The surface this nanobody covers, on a bacterial protein with a polymerase nucleotidyl transferase domain, has two main parts. One is a helix near the start of the target's chain, with the loop leading into it. The other is a strand near the chain's end, with its neighbouring residues.

Target sequence: MILQARPMDTIHLPSRDALTELCRRWRIRELSVFGSVARGASRMDSDVDLLVTFDPDAPWSTLDIVDLRQELASLFGRNVDLVEEKAIRNPYRKASILRDKSVLYAA

Starting nanobody: AVQLQASGGGFVQPGGSLRLSCAASGFVFIYVNMGWFRQAPGKEREFVSYISAGEGRTYYEDSVKGRFTISRDNSKNTVYLQMNSLRAEDTATYYCAASANDDRSPNALLYWGQGTQVTVSS

This is the structural model for those sequences.
Amino acid sequence: MILQARPMDTIHLPSRDALTELCRRWRIRELSVFGSVARGASRMDSDVDLLVTFDPDAPWSTLDIVDLRQELASLFGRNVDLVEEKAIRNPYRKASILRDKSVLYAA
Amino acid sequence: AVQLQASGGGFVQPGGSLRLSCAASGFVFIYVNMGWFRQAPGKEREFVSYISAGEGRTYYEDSVKGRFTISRDNSKNTVYLQMNSLRAEDTATYYCAASANDDRSPNALLYWGQGTQVTVSS
Repeated sequence: MILQARPMDTIHLPSRDALTELCRRWRIRELSVFGSVARGASRMDSDVDLLVTFDPDAPWSTLDIVDLRQELASLFGRNVDLVEEKAIRNPYRKASILRDKSVLYAA
Repeated sequence: AVQLQASGGGFVQPGGSLRLSCAASGFVFIYVNMGWFRQAPGKEREFVSYISAGEGRTYYEDSVKGRFTISRDNSKNTVYLQMNSLRAEDTATYYCAASANDDRSPNALLYWGQGTQVTVSS
């Protein structure tokens, strides 16, 4: 039996205006979806995998990133797994994510 | 990976028509603004046409207004440029471009595809 994958169009995406406002306030340079949501293999209740880069001078601490994750989760209406691109240490994982990502916002 | 693939260029006589296509991947396409630019030899790249995200508000450079029509098909992740009543001065390499925000800084935020050549000659 093959498990049924859910297409990308069953995932609620935030309004473009709300996403843009959030990204500007958090000084995001690029925000992308990756993983099962990007491949159209997600379930309705799956976490959303997000890849983020910030302006070079953005002063965000670990606690700020927790706050950002909560704001994104509220915006997407589900839990978010937020990954900062510069924090990825495994070059094979990084290459895979960059290959498979779908860009949501770019400053 | 972000890719923009422009196609549909060719050789055409004055007064003729061509339709350019640009397939986009690596974006959530409904969030993406799309545009066409062109560059003739020895000239700077110039704006041709733009369509905003979603069902899209359109904009045209004055010299192509009424002759060119931009459209998008969100189900195919593709933007089109229908070029009618072509003139010799339309000869250029045509590039499609994308931006993923509403507050474009036009030079810094656009992703670019490879160009497709349009040649209008009698």

The binder meets this surface mostly through its CDR1 and CDR3 loops. Residues are numbered sequentially along each chain, with no antibody numbering scheme. All the structures and outcomes here are computed rather than measured, and real binding may differ. Each design is made from, and compared with, the best design so far.

## Design 1: glutamine at 26

What happens to binding if we go with G26Q in CDR1?

Prediction: Nothing really; it's roughly unchanged. The binder's Gly26 makes a backbone-to-backbone hydrogen bond with target Val103. Glutamine keeps it and adds bonds to the backbone of target Leu98, Arg99 and Lys101, while binder Ala1 loses its bond to Arg99. Extra hydrogen bonds need not pay, perhaps because they replace bonds to water. Gly26 stays.

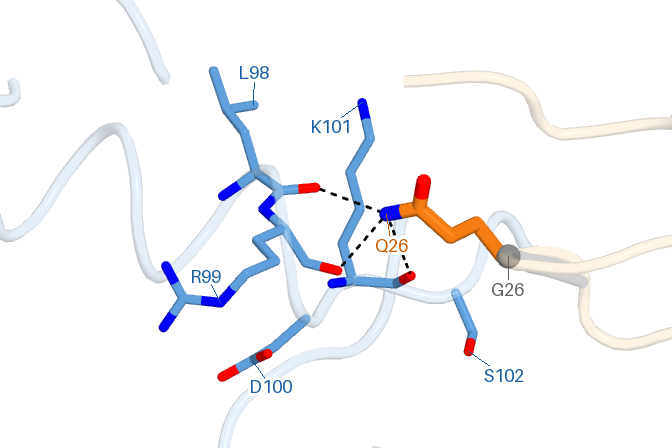
G26Q beside target Leu98 to Ser102, with the old side chain in gray, the new one in orange and target residues in blue. In every panel, a dashed line is a polar contact in that particular model; the text counts only contacts that most of the models share.

## Design 2: aspartate at 33

Does N33D, also in CDR1, help or hurt?

Prediction: Neither. The hydrogen bond from binder Asn33 to target Arg16 becomes a salt bridge, and binder Ile30 gains contact with target Leu13. The charges match, so the contacts alone don't explain why no benefit appears. We keep Asn33.

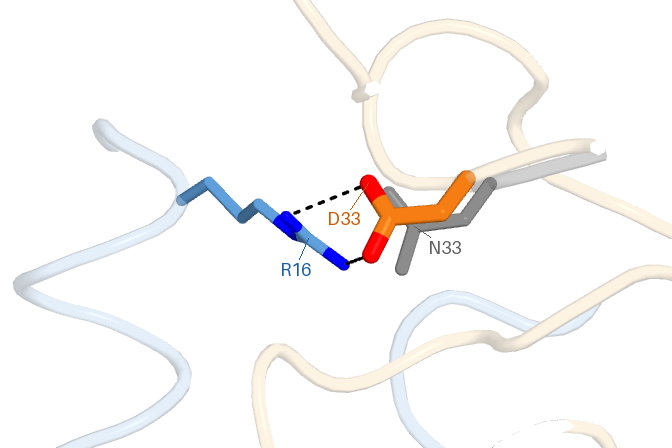
N33D next to target Arg16.

## Design 3: asparagine at 100

Is A100N, in CDR3, expected to increase the binder's affinity for the target?

Prediction: No; a large decrease is expected. The binder's Ala100 rests against target Tyr105 and pairs its backbone with that of target Ala106. With asparagine, the binder can no longer be placed reliably. Backbones this close probably leave little room for a larger, polar side chain.

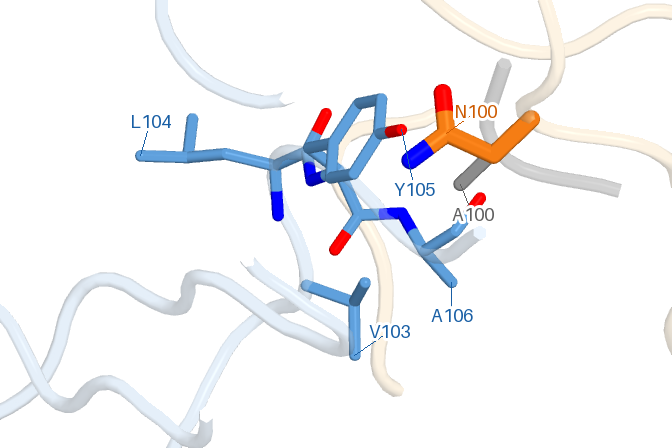
A100N against target Val103 to Ala106.

## Design 4: histidine at 111

What happens if we make Y111H in CDR3?

Prediction: Binding gets much weaker. The binder's Tyr111 hydrogen-bonds to target Glu30 and lies against target Ala106. The histidine variant has no convincing bound arrangement. Its smaller, more polar ring may fail to supply those contacts, or may support the loop less well.

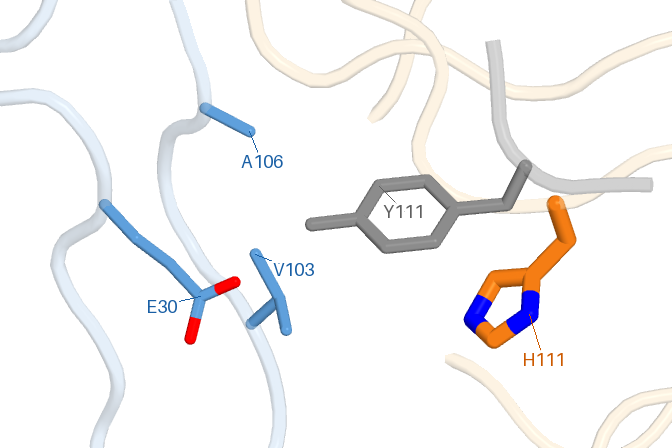
Y111H with target Glu30, Val103 and Ala106.

## Design 5: proline at 102

Does D102P in CDR3 help or hurt?

Prediction: It helps. The binder's Asp102 only grazes target Arg16, Thr20 and Arg24, whereas proline settles against Arg16 and Thr20. Binder Asn101 gives up hydrogen bonds to target Arg16 and Ala106 but gains contact with target Ala107, whose backbone now bonds to binder Arg104. Proline's compact ring may both fit the helix surface and stiffen the loop. D102P is carried forward.

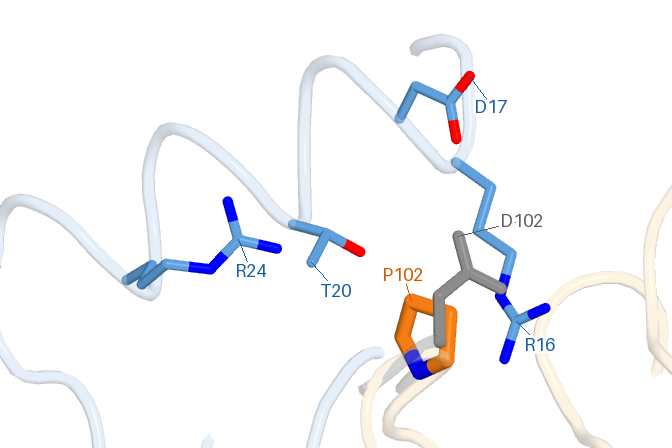
D102P facing target Arg16, Asp17, Thr20 and Arg24.

## Design 6: aspartate at 101

Should we expect higher affinity from N101D, next door?

Prediction: No; a decrease is expected. The binder's Asn101 lies against target Tyr105 and Ala107. Aspartate trades that packing for a salt bridge with target Arg24, and the backbone of binder Tyr31 loses its bond to target Arg16. The new charge pair apparently doesn't cover the mutation's costs.

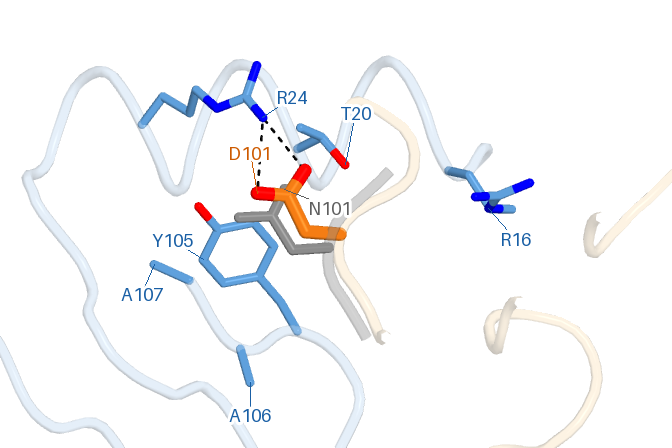
N101D with target Arg24, Tyr105 and Ala107.

## Design 7: asparagine at 27

What does F27N in CDR1 do to binding?

Prediction: It gets far weaker. The binder's Phe27 presses on target Val103, whose backbone is held by binder Gly26 and Val28. With asparagine, no dependable complex emerges. A small amide is probably a poor substitute for a ring that covers nonpolar surface and may shelter those backbone bonds.

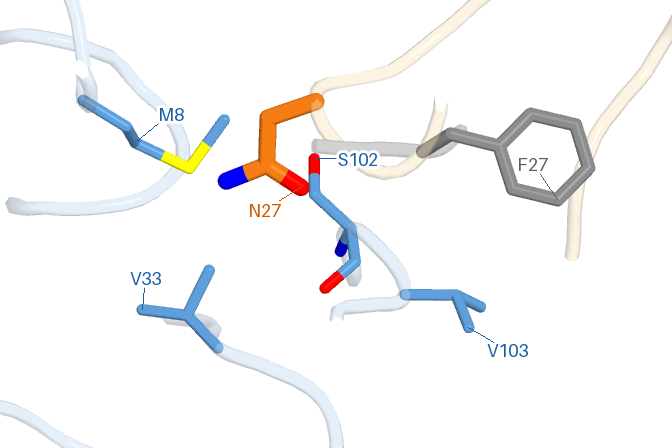
F27N laid onto the earlier design's pose, near target Met8, Val33, Ser102 and Val103.

## Design 8: tyrosine at 30

Does I30Y in CDR1 help or hurt?

Prediction: It hurts. In the best design so far, binder Ile30 touches target Leu13, but tyrosine finds no lasting contact. Binder Val28 and Tyr31 pick up Leu13, yet Tyr31 loses its backbone bond to target Arg16, and CDR3 loses some packing against target Tyr105 and Ala106. The bulky ring may shift how the whole binder sits.

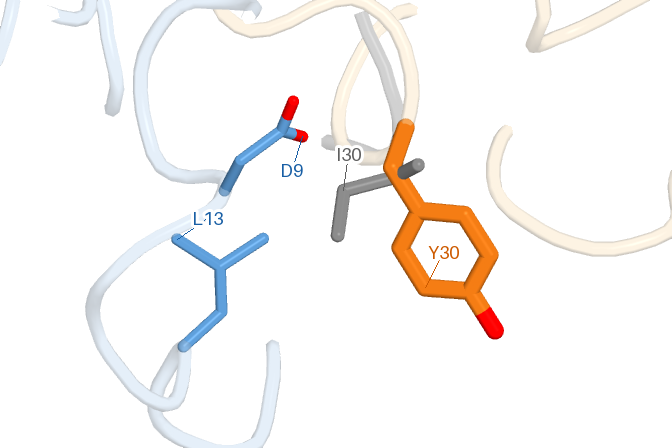
I30Y near target Asp9 and Leu13.

## Design 9: aspartate at 33, with Pro102

Is N33D expected to increase affinity now that the binder carries Pro102?

Prediction: Yes, an increase is expected. As before, a hydrogen bond to target Arg16 becomes a salt bridge. Only D102P separates this design from design 2, so the mutation's value depends on its context. Perhaps proline steadies Arg16, or removing one nearby acid makes another more welcome. N33D is carried forward.

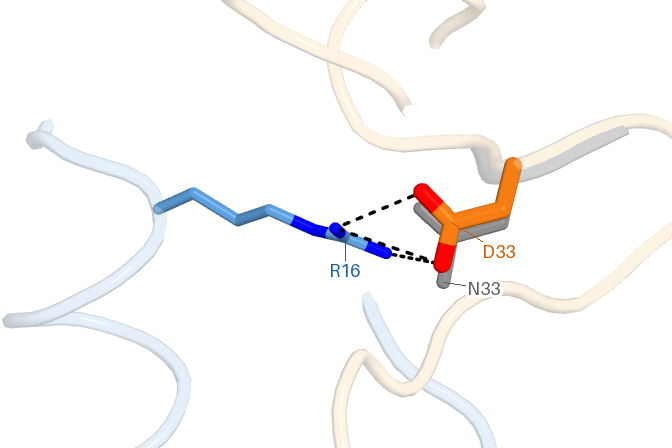
N33D beside target Arg16.

## Design 10: glycine at 103

What happens to binding with D103G in CDR3?

Prediction: It gets weaker. The binder's Asp103 forms a salt bridge with target Arg24, which glycine cannot make. Binder Asn101 and Pro102 hydrogen-bond to that arginine instead, and binder Leu110 meets target Ala106, but binder Arg104 lets go of target Ala107. These replacements seem insufficient, and glycine may also loosen the loop.

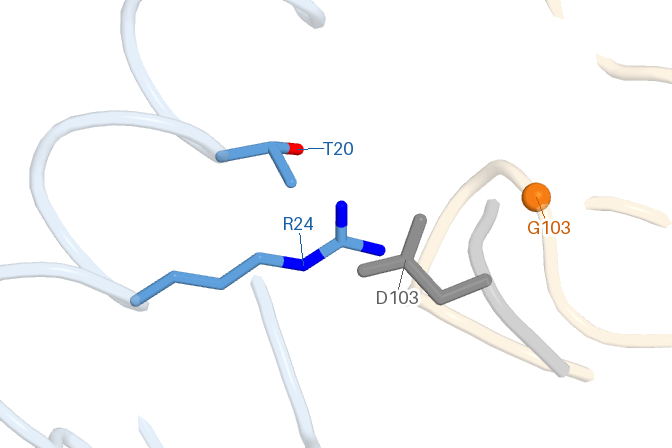
D103G opposite target Thr20 and Arg24.

## Design 11: aspartate at 31

Does Y31D in CDR1 help or hurt?

Prediction: It hurts badly. The binder's Tyr31 nestles against target Arg16, Leu19 and Leu104. It also hydrogen-bonds to the backbone of target Pro14 and, through its own backbone, to Arg16. With aspartate, the binder's placement becomes uncertain. Despite the nearby arginine, a short, charged side chain probably suits this leucine-lined spot poorly.

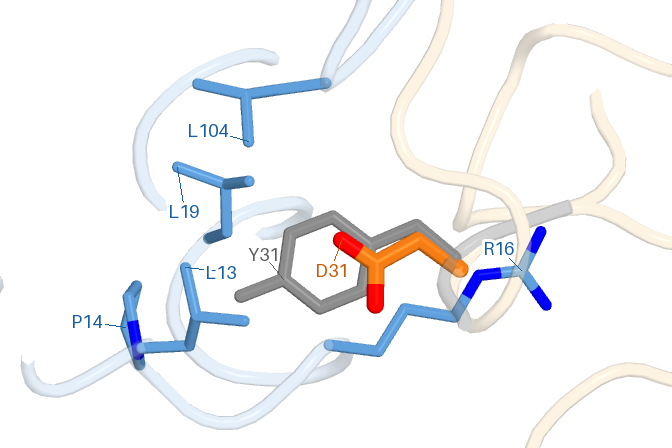
Y31D laid onto the earlier design's pose, among target Pro14, Arg16, Leu19 and Leu104.

## Design 12: methionine at 31

Is Y31M expected to raise affinity?

Prediction: No; a large decrease is expected. Again there is no trustworthy bound structure. Methionine is nonpolar, but it lacks tyrosine's flat ring to set against the target's leucines and its hydroxyl to reach target Pro14. Together, the two substitutions suggest that this site needs more than hydrophobicity. Binder Tyr31 stays.

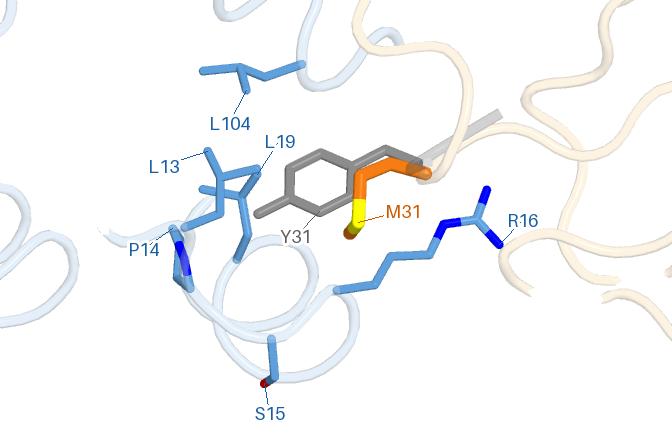
Y31M laid onto the earlier design's pose, with target Leu13 to Arg16, Leu19 and Leu104.

## Design 13: glutamate at 103

What happens if we go with D103E?

Prediction: Binding is about the same. Glutamate preserves the salt bridge with target Arg24 and adds contact with target Thr20, while binder Tyr31 loses its packing against target Arg16. Set beside the glycine result, this suggests that charge matters more here than exact length. We keep Asp103.

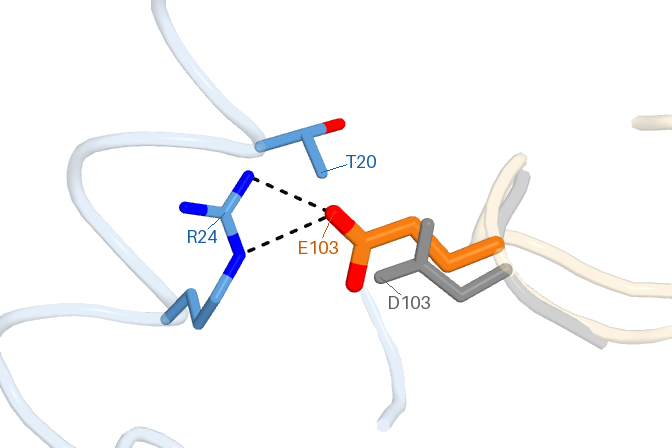
D103E with target Thr20 and Arg24.

## Design 14: asparagine at 110

Does L110N in CDR3 help or hurt?

Prediction: It helps. Leucine and asparagine both merely brush target Ala106 and Ala107, so the contacts don't explain the gain. A polar residue might be more comfortable at the rim of the interface, or might alter the loop's shape. L110N is carried forward.

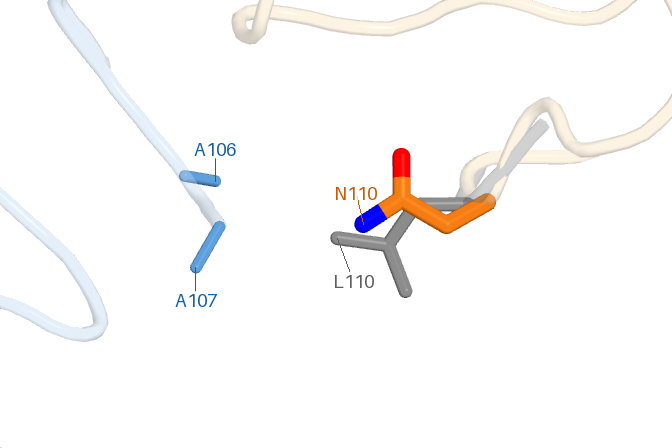
L110N near target Ala106 and Ala107.

## Design 15: aspartate at 102

Is P102D, which restores the starting residue, expected to increase affinity?

Prediction: No; a large decrease is expected. Aspartate keeps contact with target Thr20 and forms a salt bridge with target Arg24, and binder Asn101 regains its earlier hydrogen bonds. But proline's packing against target Arg16 goes, as does the bond from binder Arg104 to target Ala107. The new acid also sits close to target Asp17. Repulsion and a less constrained loop plausibly outweigh the gains.

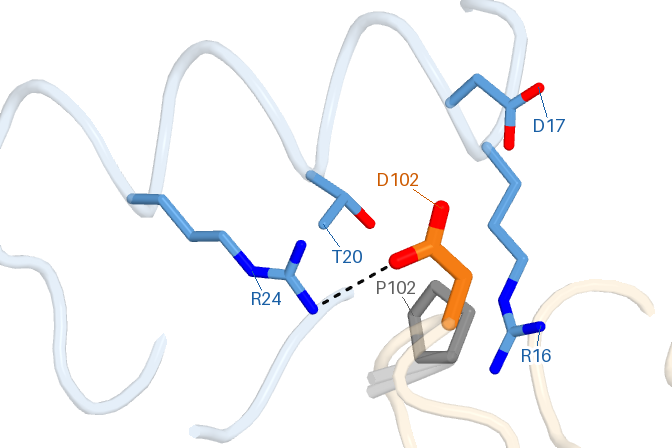
P102D facing target Arg16, Asp17, Thr20 and Arg24.

## Design 16: aspartate at 101, with Asp33 and Asn110

What happens to binding if we make N101D in the best design so far?

Prediction: It gets weaker. This time aspartate keeps the packing against target Tyr105 and Ala107 while bridging to target Arg24, so lost packing cannot explain both N101D results. A partly buried charge may be costly here, especially when binder Asp103 already pairs with that arginine.

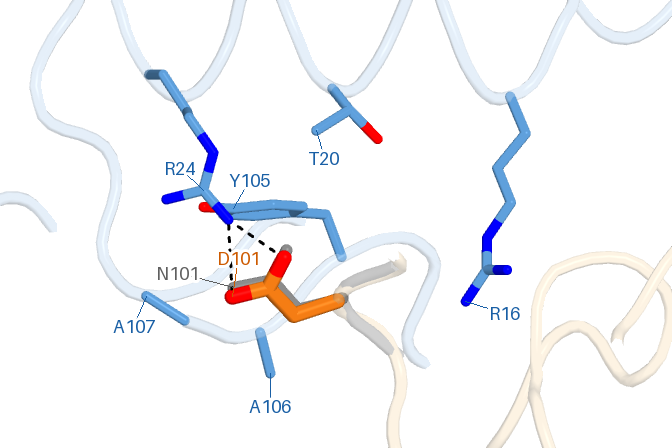
N101D among target Arg16, Thr20, Arg24 and Tyr105 to Ala107.

## Design 17: tyrosine at 33

Does D33Y help or hurt?

Prediction: It hurts a great deal. Tyrosine hydrogen-bonds to target Arg16 and leans against it, and binder Asn110 gains a bond to the backbone of target Ala107, but the salt bridge is gone. Since uncharged asparagine is tolerated here in earlier designs, the ring's bulk probably adds to the cost of losing the charge.

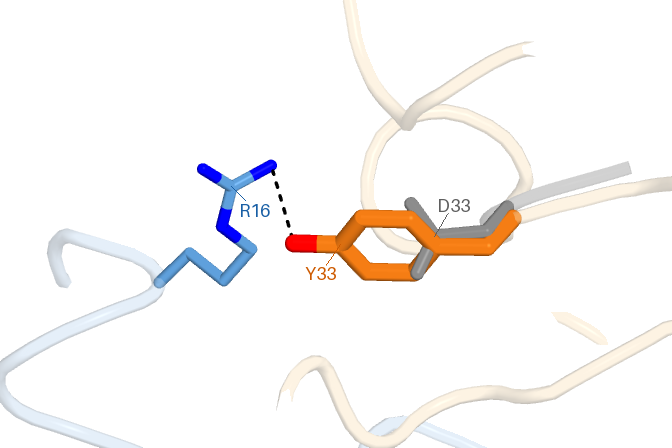
D33Y next to target Arg16.

## Design 18: phenylalanine at 101

Should N101F increase the binder's affinity?

Prediction: No; a steep drop is expected. Phenylalanine keeps contact with target Tyr105 but exchanges target Ala107 for Arg24, and binder Arg104 loses its bond to Ala107. The large ring may crowd the space between the target's helix and its chain end. Binder Asn101 stays.

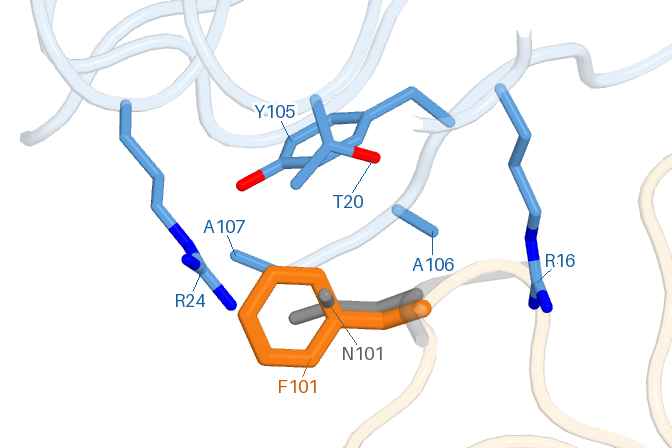
N101F with target Arg24, Tyr105 and Ala107.

## What this target wants

The best design overall is design 14, carrying N33D/D102P/L110N. It is predicted to bind far better than the starting nanobody, with moderate confidence in the modelled interface.

Final nanobody: AVQLQASGGGFVQPGGSLRLSCAASGFVFIYVDMGWFRQAPGKEREFVSYISAGEGRTYYEDSVKGRFTISRDNSKNTVYLQMNSLRAEDTATYYCAASANPDRSPNALNYWGQGTQVTVSS

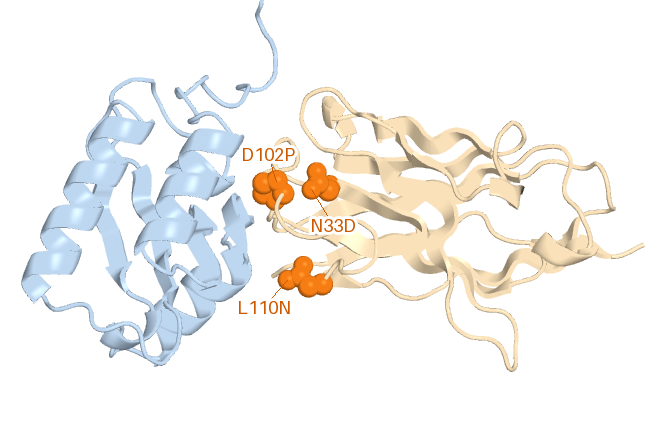
The whole final complex, with the target in pale blue, the binder in pale orange and the N33D/D102P/L110N side chains as orange spheres.

Along the target's strand, the predictions favor backbone pairing supported by close packing. Binder Gly26 and Val28 bond to target Val103, with the aromatic binder Phe27 lying against it. Farther along, the binder does best with a small alanine at 100, a neutral asparagine at 101 and a tyrosine at 111. At the rim, asparagine is preferred to leucine at binder position 110, for reasons that remain unclear.

On the helix side, they favor binder Tyr31 against target Leu19 and Leu104, and isoleucine over tyrosine at binder position 30. Each of the target's arginines here takes an acid: binder Asp33 for Arg16, and aspartate or glutamate at binder position 103 for Arg24. A rigid, uncharged proline suits binder position 102, and the predicted benefit of Asp33 appears only once it is present.

The predictions argue against replacing the binder's aromatics at 27, 31 and 111, adding bulk at 30, 33, 100 or 101, or removing the acid at 103. They also disfavor aspartate at 101 or 102, even where it forms a salt bridge, so on this surface the placement of a charge seems to matter as much as its sign.